# Minibinder replacements against an IrrE N-terminal-like domain protein

The target is an IrrE N-terminal-like domain-containing protein from Flavobacteriaceae.

Target sequence: MEDKIRKFWQLFKQQSLVNLLYANGTFESFCDLLSDEEIDSLIQLNVIFIRSVSPSSTIRLSDVSANNQGNLILINIDANRFNAMLPEENIAILLHEIGHVFNPNINGIDGEYLADNYAKQKGYGRWIISGLKKGLNNKWIGFDEKEIELRIKNLQG

Starting binder sequence: SNLSKEEKEELIASYREEIADLQFIISAMEQRLDKTKYKGAFKEIIADLKAEVAELQAKIKALQ

Predicted starting complex, target first:
């Protein structure tokens, strides 16, 4: 294994999540889409991927006295929806969440555009669209039709 | 089917490391639960992480 993938593993504290990503076929492909510099930035920002049944999100925790960095950023992955999507859609969701990490303090639809555009820059714009349509069709909680129409228009634009 | 004593000790050490990492994350979220406007999501995530800790603790017990 290369030094880059060893660094990437530092972002994961749950073996069950690593196993999920390998079963989905996304772990190494996702790592390959990130530069060494981007992975170094995620480590420096104290980003940790976690899985739960809560909808996927980026959670910023400030003033975490339990470590030297003082901040913690959690990228929460909805394990149930992850199992219901294609590998490419799952990679796109993960890139979208990283887009939030790299574009802090931008809230609302503009923040969603920046996160979507990060995934688009990595070549996954169409997979964001595919995943958004799947969430709408399945009527998943948290999939607002008006917001999704705007995001799809932005990605196609 | 039987793990050696050394293999069990390595696996237990791995499980304990994972538990420590999860408990750190749980603690960080719990300390901010009263301030977050996303209290429902925090509670769900904390509950899931605690359930995984309990599963890992059971795996350690089964190896001892």
């Amino acid at each position: 294994m290369e030094d880059k993938i060893r660094k990437f593993w530092q972002l994961f504290k749950q073996q069950s999540l690593v196993n999920l990503l390998y079963a989905n076929g996304t772990f190494e492909s996702f790592c390959d889409l990130l530069s060494d510099e981007e992975i170094d930035s995620l480590i420096q920002l104290n980003v940790i991927f976690i899985r739960s049944v809560s909808p996927s999100s980026t959670i910023r925790l400030s003033d975490v006295s339990a470590n030297n960095q003082g901040n913690l950023i959690l990228i929460n992955i909805d394990a149930n929806r992850f199992n219901a999507m294609l590998p490419e859609e799952n990679i796109a969701i993960l890139l979208h969440e990283i887009g939030h990490v790299f574009n802090p303090n931008i809230n609302g639809i503009d923040g969603e555009y920046l996160a979507d555009n990060y995934a688009k820059q990595k070549g996954y714009g169409r997979w964001i669209i595919s995943g958004l349509k799947k969430g709408l069709n399945n009527k998943w909680i948290g999939f607002d039709e008006k917001e999704i129409e705007l995001r799809i228009k932005n990605l196609q634009g | 089917s039987n793990l050696s004593k050394e293999e069990k000790e390595e696996l237990i050490a791995s499980y304990r490391e994972e538990i420590a990492d999860l408990q750190f994350i749980i603690s960080a979220m719990e300390q901010r639960l009263d301030k977050t406007k996303y209290k429902g999501a925090f509670k769900e995530i904390i509950a899931d992480l605690k359930a995984e800790v309990a599963e890992l603790q059971a795996k350690i017990k089964a190896l001892q």

All structures and affinity changes here come from a model's assessment of each variant's interface, and none is measured.

## Step 1: A28M

Ala28, in the binder's first helix, lies just within reach of the target's Leu61, Val64 and Leu72. With methionine in its place, predicted affinity falls. The model cannot place this variant reliably, so its contacts are unknown. The nonpolar surroundings suit methionine chemically, but there may be too little room for it. The starting design remains the template, the best design so far and the basis for the next replacement.

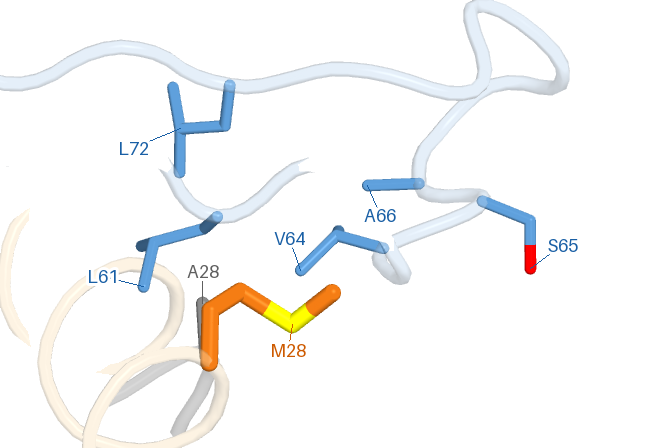
A28M near the target's Leu61, Val64 and Leu72, with the old side chain in gray, the new one in orange and target residues in blue. The close-ups each come from a single predicted structure, whose polar contacts are dashed; only those that persist from model to model count as bonds in the text.

## Step 2: M29Y

The next binder residue, Met29, rests against the target's Leu74. Exchanging it for tyrosine lowers predicted affinity, and the replacement is dropped. No trustworthy binding arrangement emerges. A flexible methionine can mould itself to a leucine, which a rigid ring with a polar tip may fail to do.

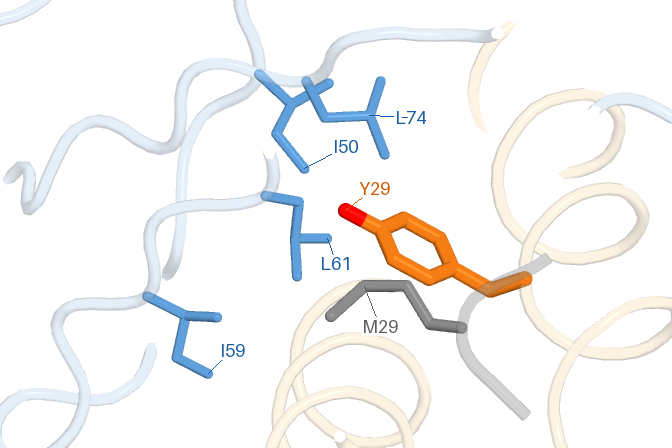
M29Y with the target's Ile50, Ile59, Leu61 and Leu74.

## Step 3: F24Q

This step puts glutamine at Phe24, a first-helix residue that covers the target's Val64 and Ala66. Predicted affinity holds about level, and the template stays. Gln24 only grazes the target's Asn67. Elsewhere in the binder, Gln31 settles against the target's Val64, while Arg32 loses its hydrogen bond to the backbone of the target's Asp63. Either the ring contributes little or the new packing makes up for the losses.

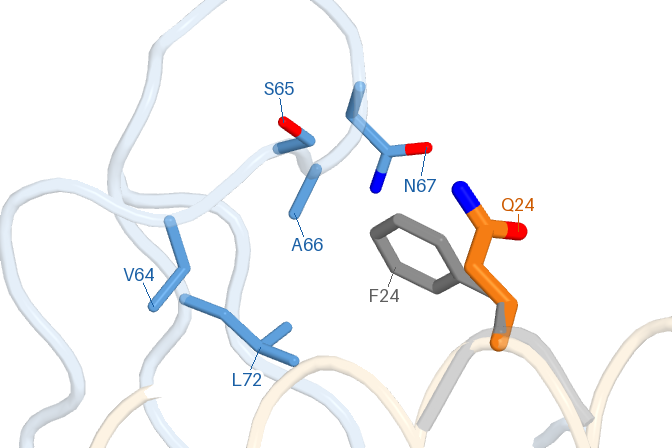
F24Q beside the target's Val64, Ala66 and Asn67.

## Step 4: L49F

Leu49, in the binder's second helix, makes faint contact with the target's Gln14 and Arg51. Phenylalanine here leaves predicted affinity roughly unchanged and is not kept. The binder docks differently, with Phe49 against the target's Trp9. Aromatic rings pair well, but this result says little about whether the original pose has room for one.

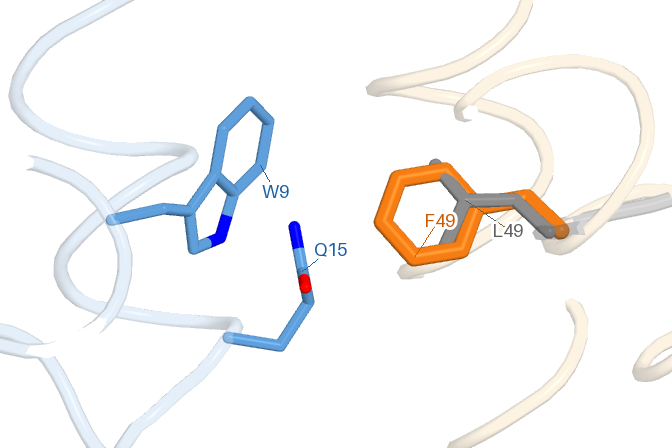
L49F with the target's Trp9 and Gln15, the old binder being laid onto the new pose.

## Step 5: F42Y

Tyrosine adds a hydroxyl to Phe42, which reaches from the second helix to the target's Ile59 and Leu61. There is no clear change in predicted affinity, and phenylalanine stays. The variant's placement is uncertain, however, so this is weak evidence that the nonpolar patch accepts a hydroxyl.

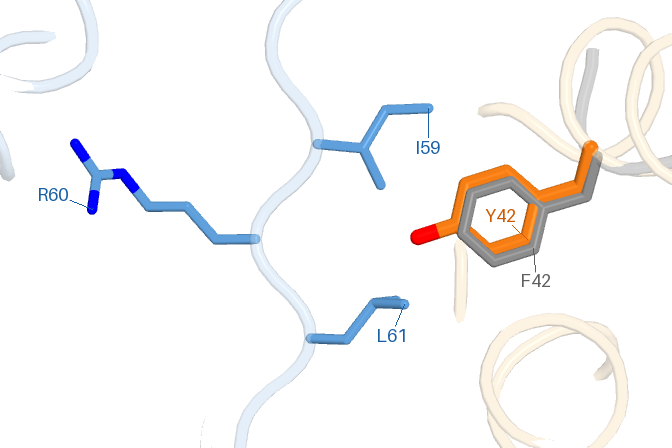
F42Y next to the target's Ile59, Arg60 and Leu61.

## Step 6: R32H

Arg32, late in the first helix, leans on the target's Leu61 and hydrogen-bonds to the backbone of its Ser62 and Asp63. When it becomes histidine, predicted affinity rises sharply, and this variant is the new template.

His32 keeps the Leu61 packing and the Ser62 bond but gives up the bond to Asp63, so added contacts do not explain the gain. Perhaps a compact ring does the same job with less flexibility to lose on binding than a long arginine.

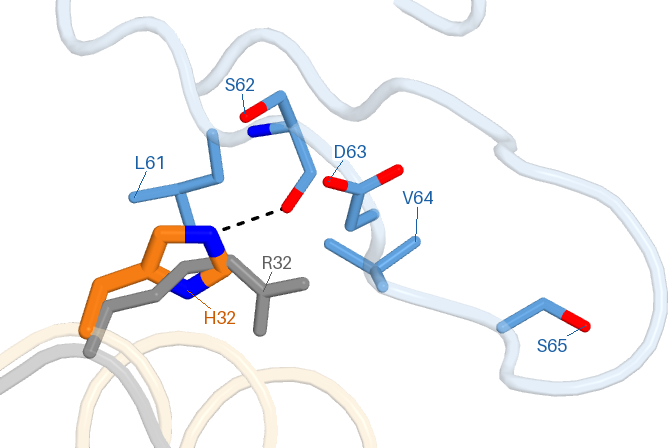
R32H alongside the target's Leu61, Ser62 and Asp63.

## Step 7: E44T

Glu44 in the second helix, which just brushes the target's Ser54, is replaced by threonine. Predicted affinity rises, and the template now carries both R32H and E44T. Thr44 nestles against the target's Val53 and Ser54. Its short, branched side chain offers a methyl group close to the helix, probably a better match for this uncharged loop than a long acid.

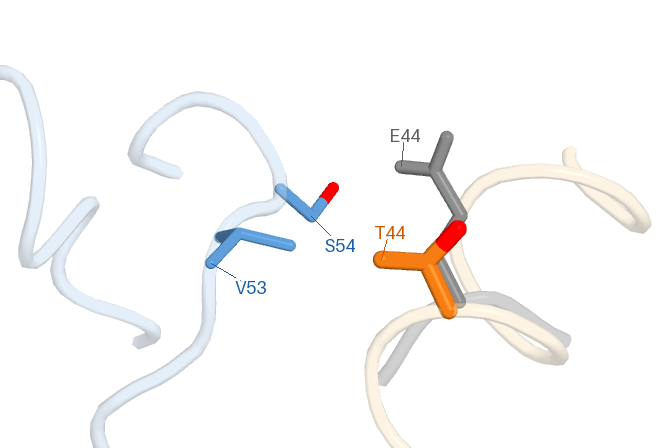
E44T at the target's Val53 and Ser54.

## Step 8: E18D

In the first helix, Glu18 lies against the target's Gln15 and hydrogen-bonds to its backbone. Shortening it to aspartate brings a fall in predicted affinity, so glutamate stays. Asp18 loses the hydrogen bond and hardly meets that glutamine. Since the charge is the same, reach is the likely issue.

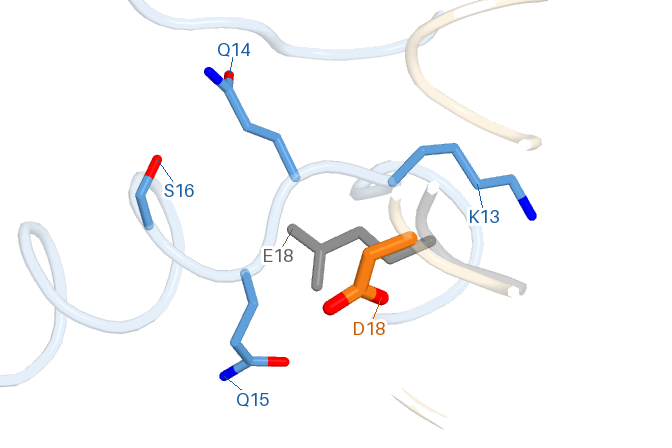
E18D near the target's Lys13, Gln14, Gln15 and Ser16.

## Step 9: L49Y

In the current template, Leu49 sits in loose contact with the target's Gln14, Ile50 and Arg51. With tyrosine there, predicted affinity falls steeply, and the variant is set aside. The model finds no dependable pose. Phenylalanine was neutral only with the binder docked differently, so both results would fit a site too tight for an aromatic ring, although they come from different templates.

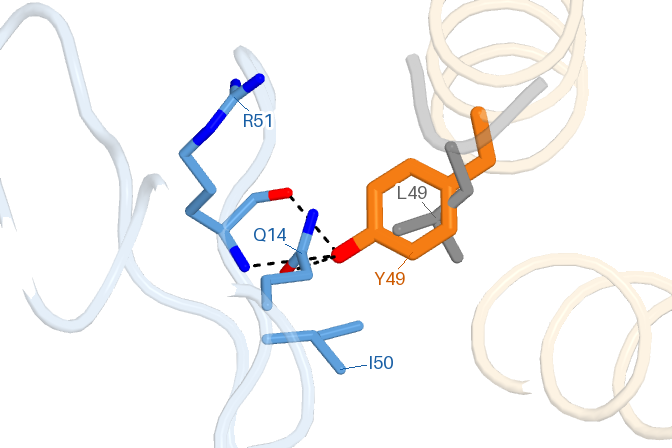
L49Y with the target's Gln14, Ile50 and Arg51.

## Step 10: A28N

The binder's Ala28, now snug against the target's Val64, is changed to asparagine. Predicted affinity falls, and alanine is retained. Asn28 still packs against that valine, so a lost contact is not the explanation. With both a nonpolar and a polar replacement faring worse, the simplest inference is that this position needs to stay small.

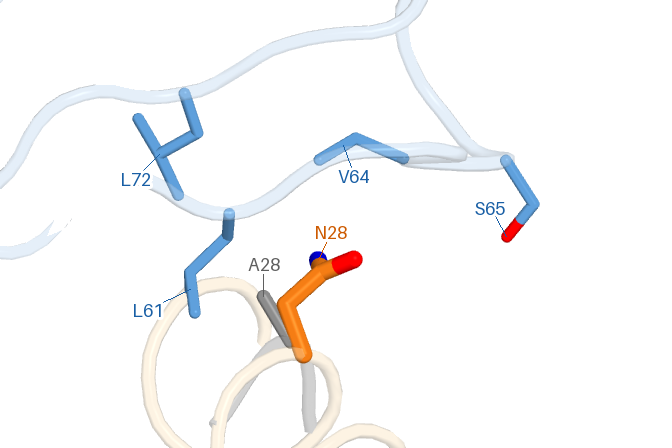
A28N among the target's Leu61, Val64 and Leu72.

## Step 11: I25V

Valine trims a carbon from Ile25, which sits in the first helix against the target's Leu74. The result is a fall in predicted affinity, and the template keeps isoleucine. Val25 still reaches that leucine, and the binder's Gln31 gains a hydrogen bond to the backbone of the target's Asp63. The smaller side chain probably fills the hydrophobic contact less completely, at a cost the new bond does not repay.

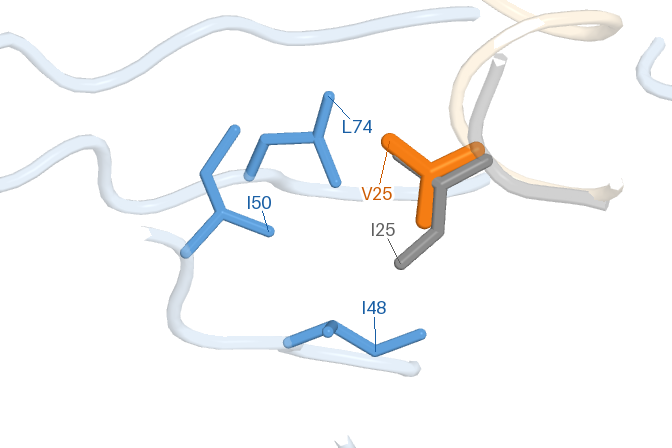
I25V facing the target's Ile48, Ile50 and Leu74.

## Step 12: F24M

Here methionine replaces the binder's Phe24, whose ring rests on the target's Val64. Predicted affinity hardly moves, and the replacement is not adopted. Met24 turns to the target's Ala66 and Asn67, while the binder's Gln31 again bonds to the backbone of the target's Asp63. Taken with the glutamine result, this suggests that position 24 does not need an aromatic ring.

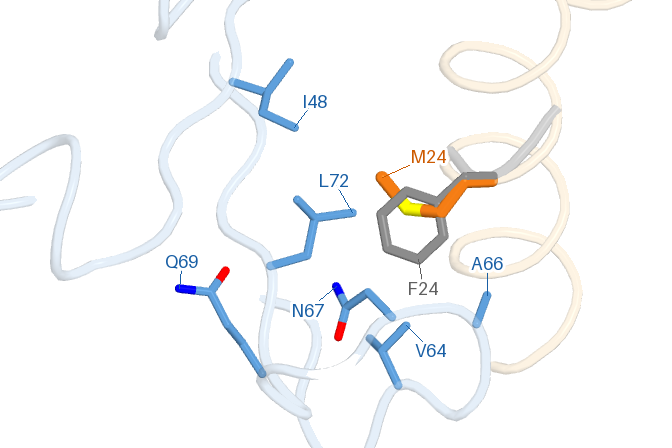
F24M beside the target's Val64, Ala66 and Asn67.

## Step 13: L49K

Lysine is tried at the binder's Leu49, with its light contacts to the target's Gln14, Ile50 and Arg51. A large fall in predicted affinity follows, and leucine stays.

Lys49 forms hydrogen bonds to the target's Gln14 and to the backbone of its Arg51, but other binder residues lose ground. Glu18 no longer bonds to the target's Gln15, Thr44 leaves the target's Ser54, and Ile45 leaves the target's Ser52. Like the aromatic rings, the longer lysine may be hard to fit without disturbing how the binder sits. Its positive charge near the target's Arg51 could add to the cost.

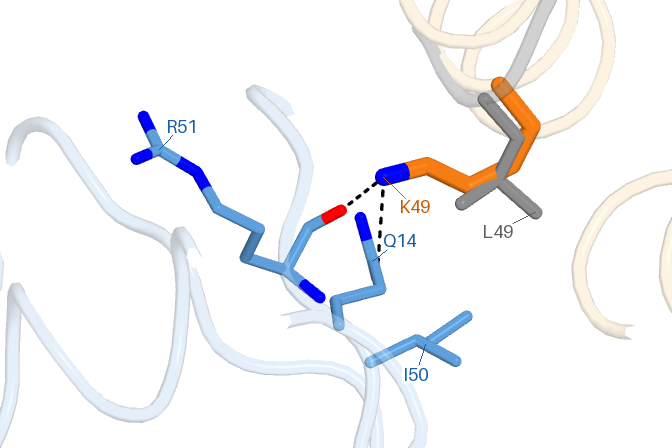
L49K with the target's Gln14, Ile50 and Arg51.

## Step 14: D48S

Asp48, in the second helix, packs against the target's Ser52 and hydrogen-bonds to the backbone of its Val53. Serine gives much the same predicted affinity, leaving the template as it is. Ser48 keeps the packing without the hydrogen bond, and the binder's Glu18 picks up contact with the target's Gln14. The bond appears dispensable, or else that new contact offsets its loss.

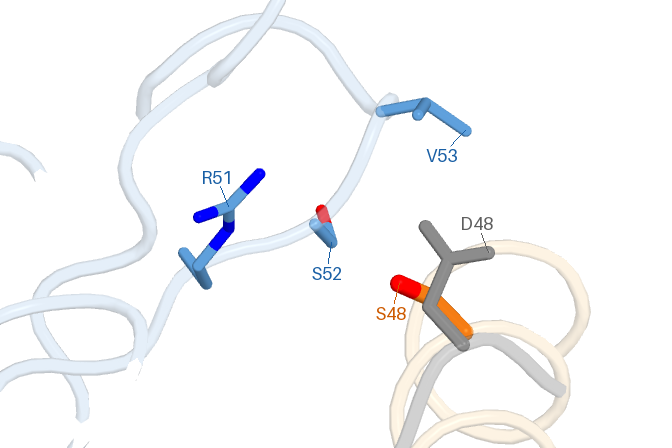
D48S next to the target's Arg51, Ser52 and Val53.

## Step 15: A41Q

The second helix's Ala41, which skims the target's Ser54, becomes glutamine. Predicted affinity stays about where it was, so alanine remains. Gln41 hydrogen-bonds to the target's Ser54 and Ser57 and to the backbone of its Pro55. These bonds may merely replace ones that both partners would otherwise make with water.

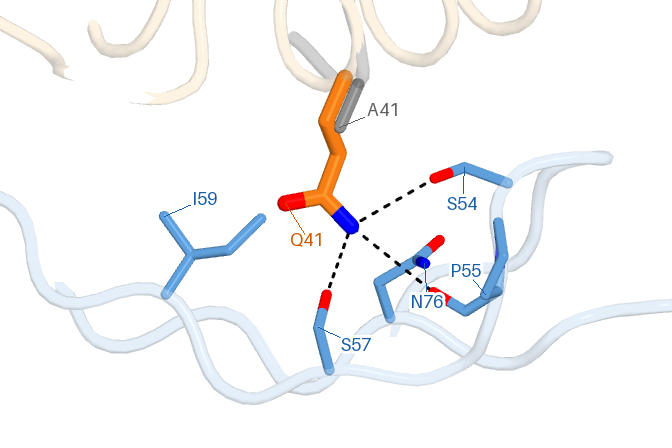
A41Q near the target's Ser54, Pro55 and Ser57.

## Step 16: M29Y

Tyrosine again replaces the binder's Met29 at its contact with the target's Leu74, this time alongside His32 and Thr44. Predicted affinity falls heavily, and methionine is kept. Once more the model cannot settle on how the variant binds. A loss in both backgrounds strengthens the inference that tyrosine is too rigid or too polar for this spot.

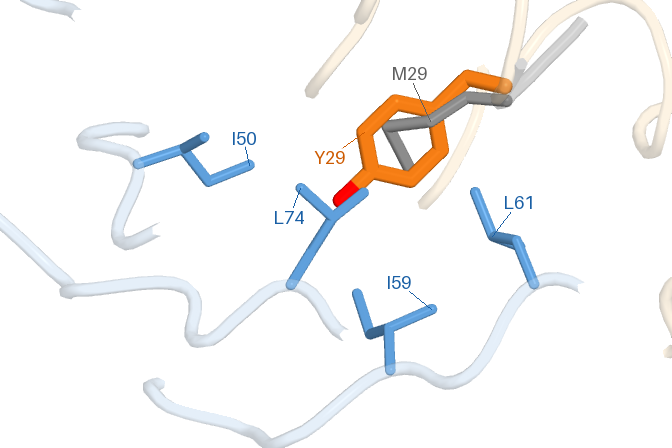
M29Y in the later template, with the target's Ile50, Ile59, Leu61 and Leu74.

## Step 17: Q31Y

Gln31 in the first helix has only glancing contact with the target's Asp63 and Val64. Making it tyrosine neither raises nor lowers predicted affinity appreciably, and the template is unchanged. Tyr31 scarcely reaches the target's Asp63, though the binder's His32 adds packing against the target's Ser62. The ring seems to find little surface to cover.

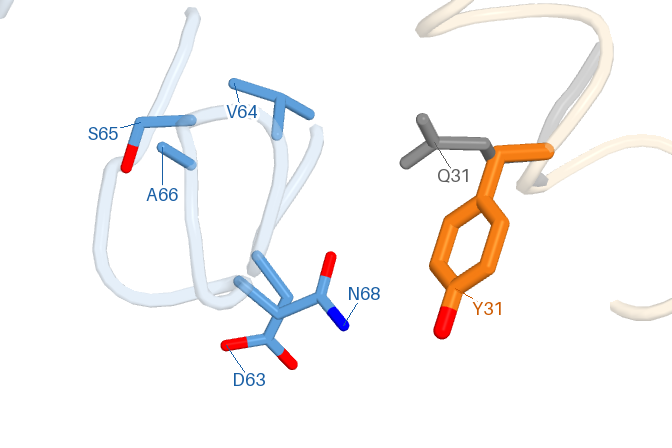
Q31Y beside the target's Asp63 and Val64.

## Step 18: D21W

Tryptophan takes the place of Asp21, a first-helix residue lying against the target's Lys13. Predicted affinity is essentially flat, and the replacement is not carried forward. Trp21 keeps that contact and extends to the target's Ile48, while the binder's Glu18 gains packing on the target's Gln14. The added nonpolar contact may be balanced by the loss of an acid near the lysine.

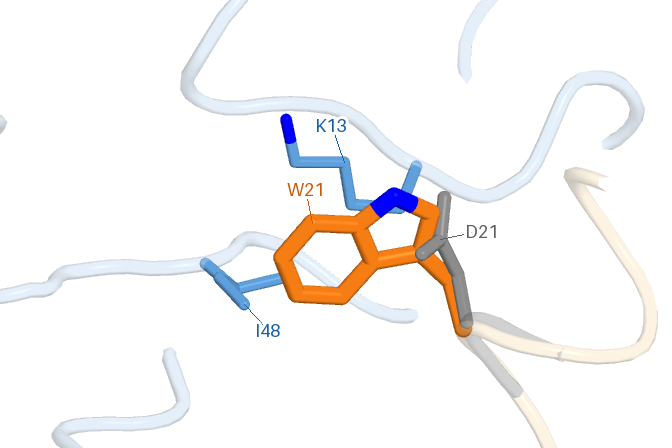
D21W with the target's Lys13 and Ile48.

## The resulting design

The best design is the template from step 7, carrying R32H and E44T. Its predicted affinity is far above that of the starting binder, and its interface is modelled with confidence.

Final binder sequence: SNLSKEEKEELIASYREEIADLQFIISAMEQHLDKTKYKGAFKTIIADLKAEVAELQAKIKALQ

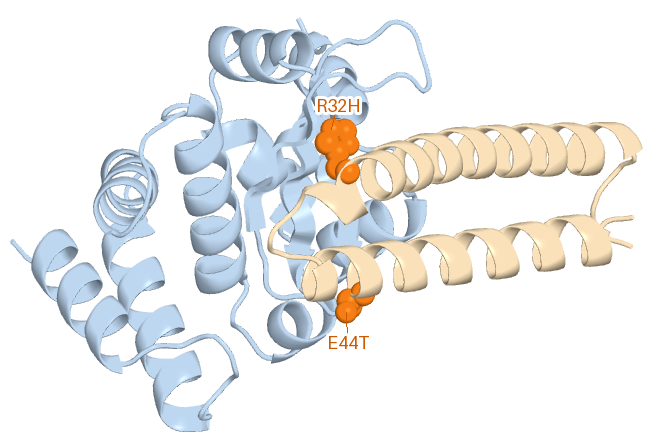
The whole final complex, with the target in pale blue, the binder in pale orange and the side chains changed by R32H and E44T as orange spheres.

## What this target wants from a binder

The predictions favor close nonpolar packing on the target's strands and the adjoining loop. In the binder, that means isoleucine rather than valine at 25 and methionine rather than tyrosine at 29, both against the target's Leu74, with a small alanine at 28 against the target's Val64. The binder's Phe42 covers the target's Ile59 and Leu61, though the evidence on replacing it is inconclusive.

Around that core, the predictions favor a compact histidine at 32 for the target's Leu61 and Ser62, a short threonine at 44 for its Val53 and Ser54, and a full-length glutamate at 18 to reach its Gln15 backbone. Other binder contacts are never varied, so their importance is untested: Leu22 meets the target's Gln14, Ile45 its Ser52, Ser54 and Asn76, and Glu52 hydrogen-bonds to its Gln14 and Ser16.

Binder positions 21, 24, 31, 41 and 48 tolerate the replacements tried, with no predicted gain from the extra bulk or hydrogen bonds some of them bring. The predictions argue against enlarging Ala28, shortening Glu18 or Ile25, putting tyrosine at 29, and putting tyrosine or lysine at 49. Both Ala28 and Leu49 start with only slight contact, so a light touch on this target need not mean there is room to fill.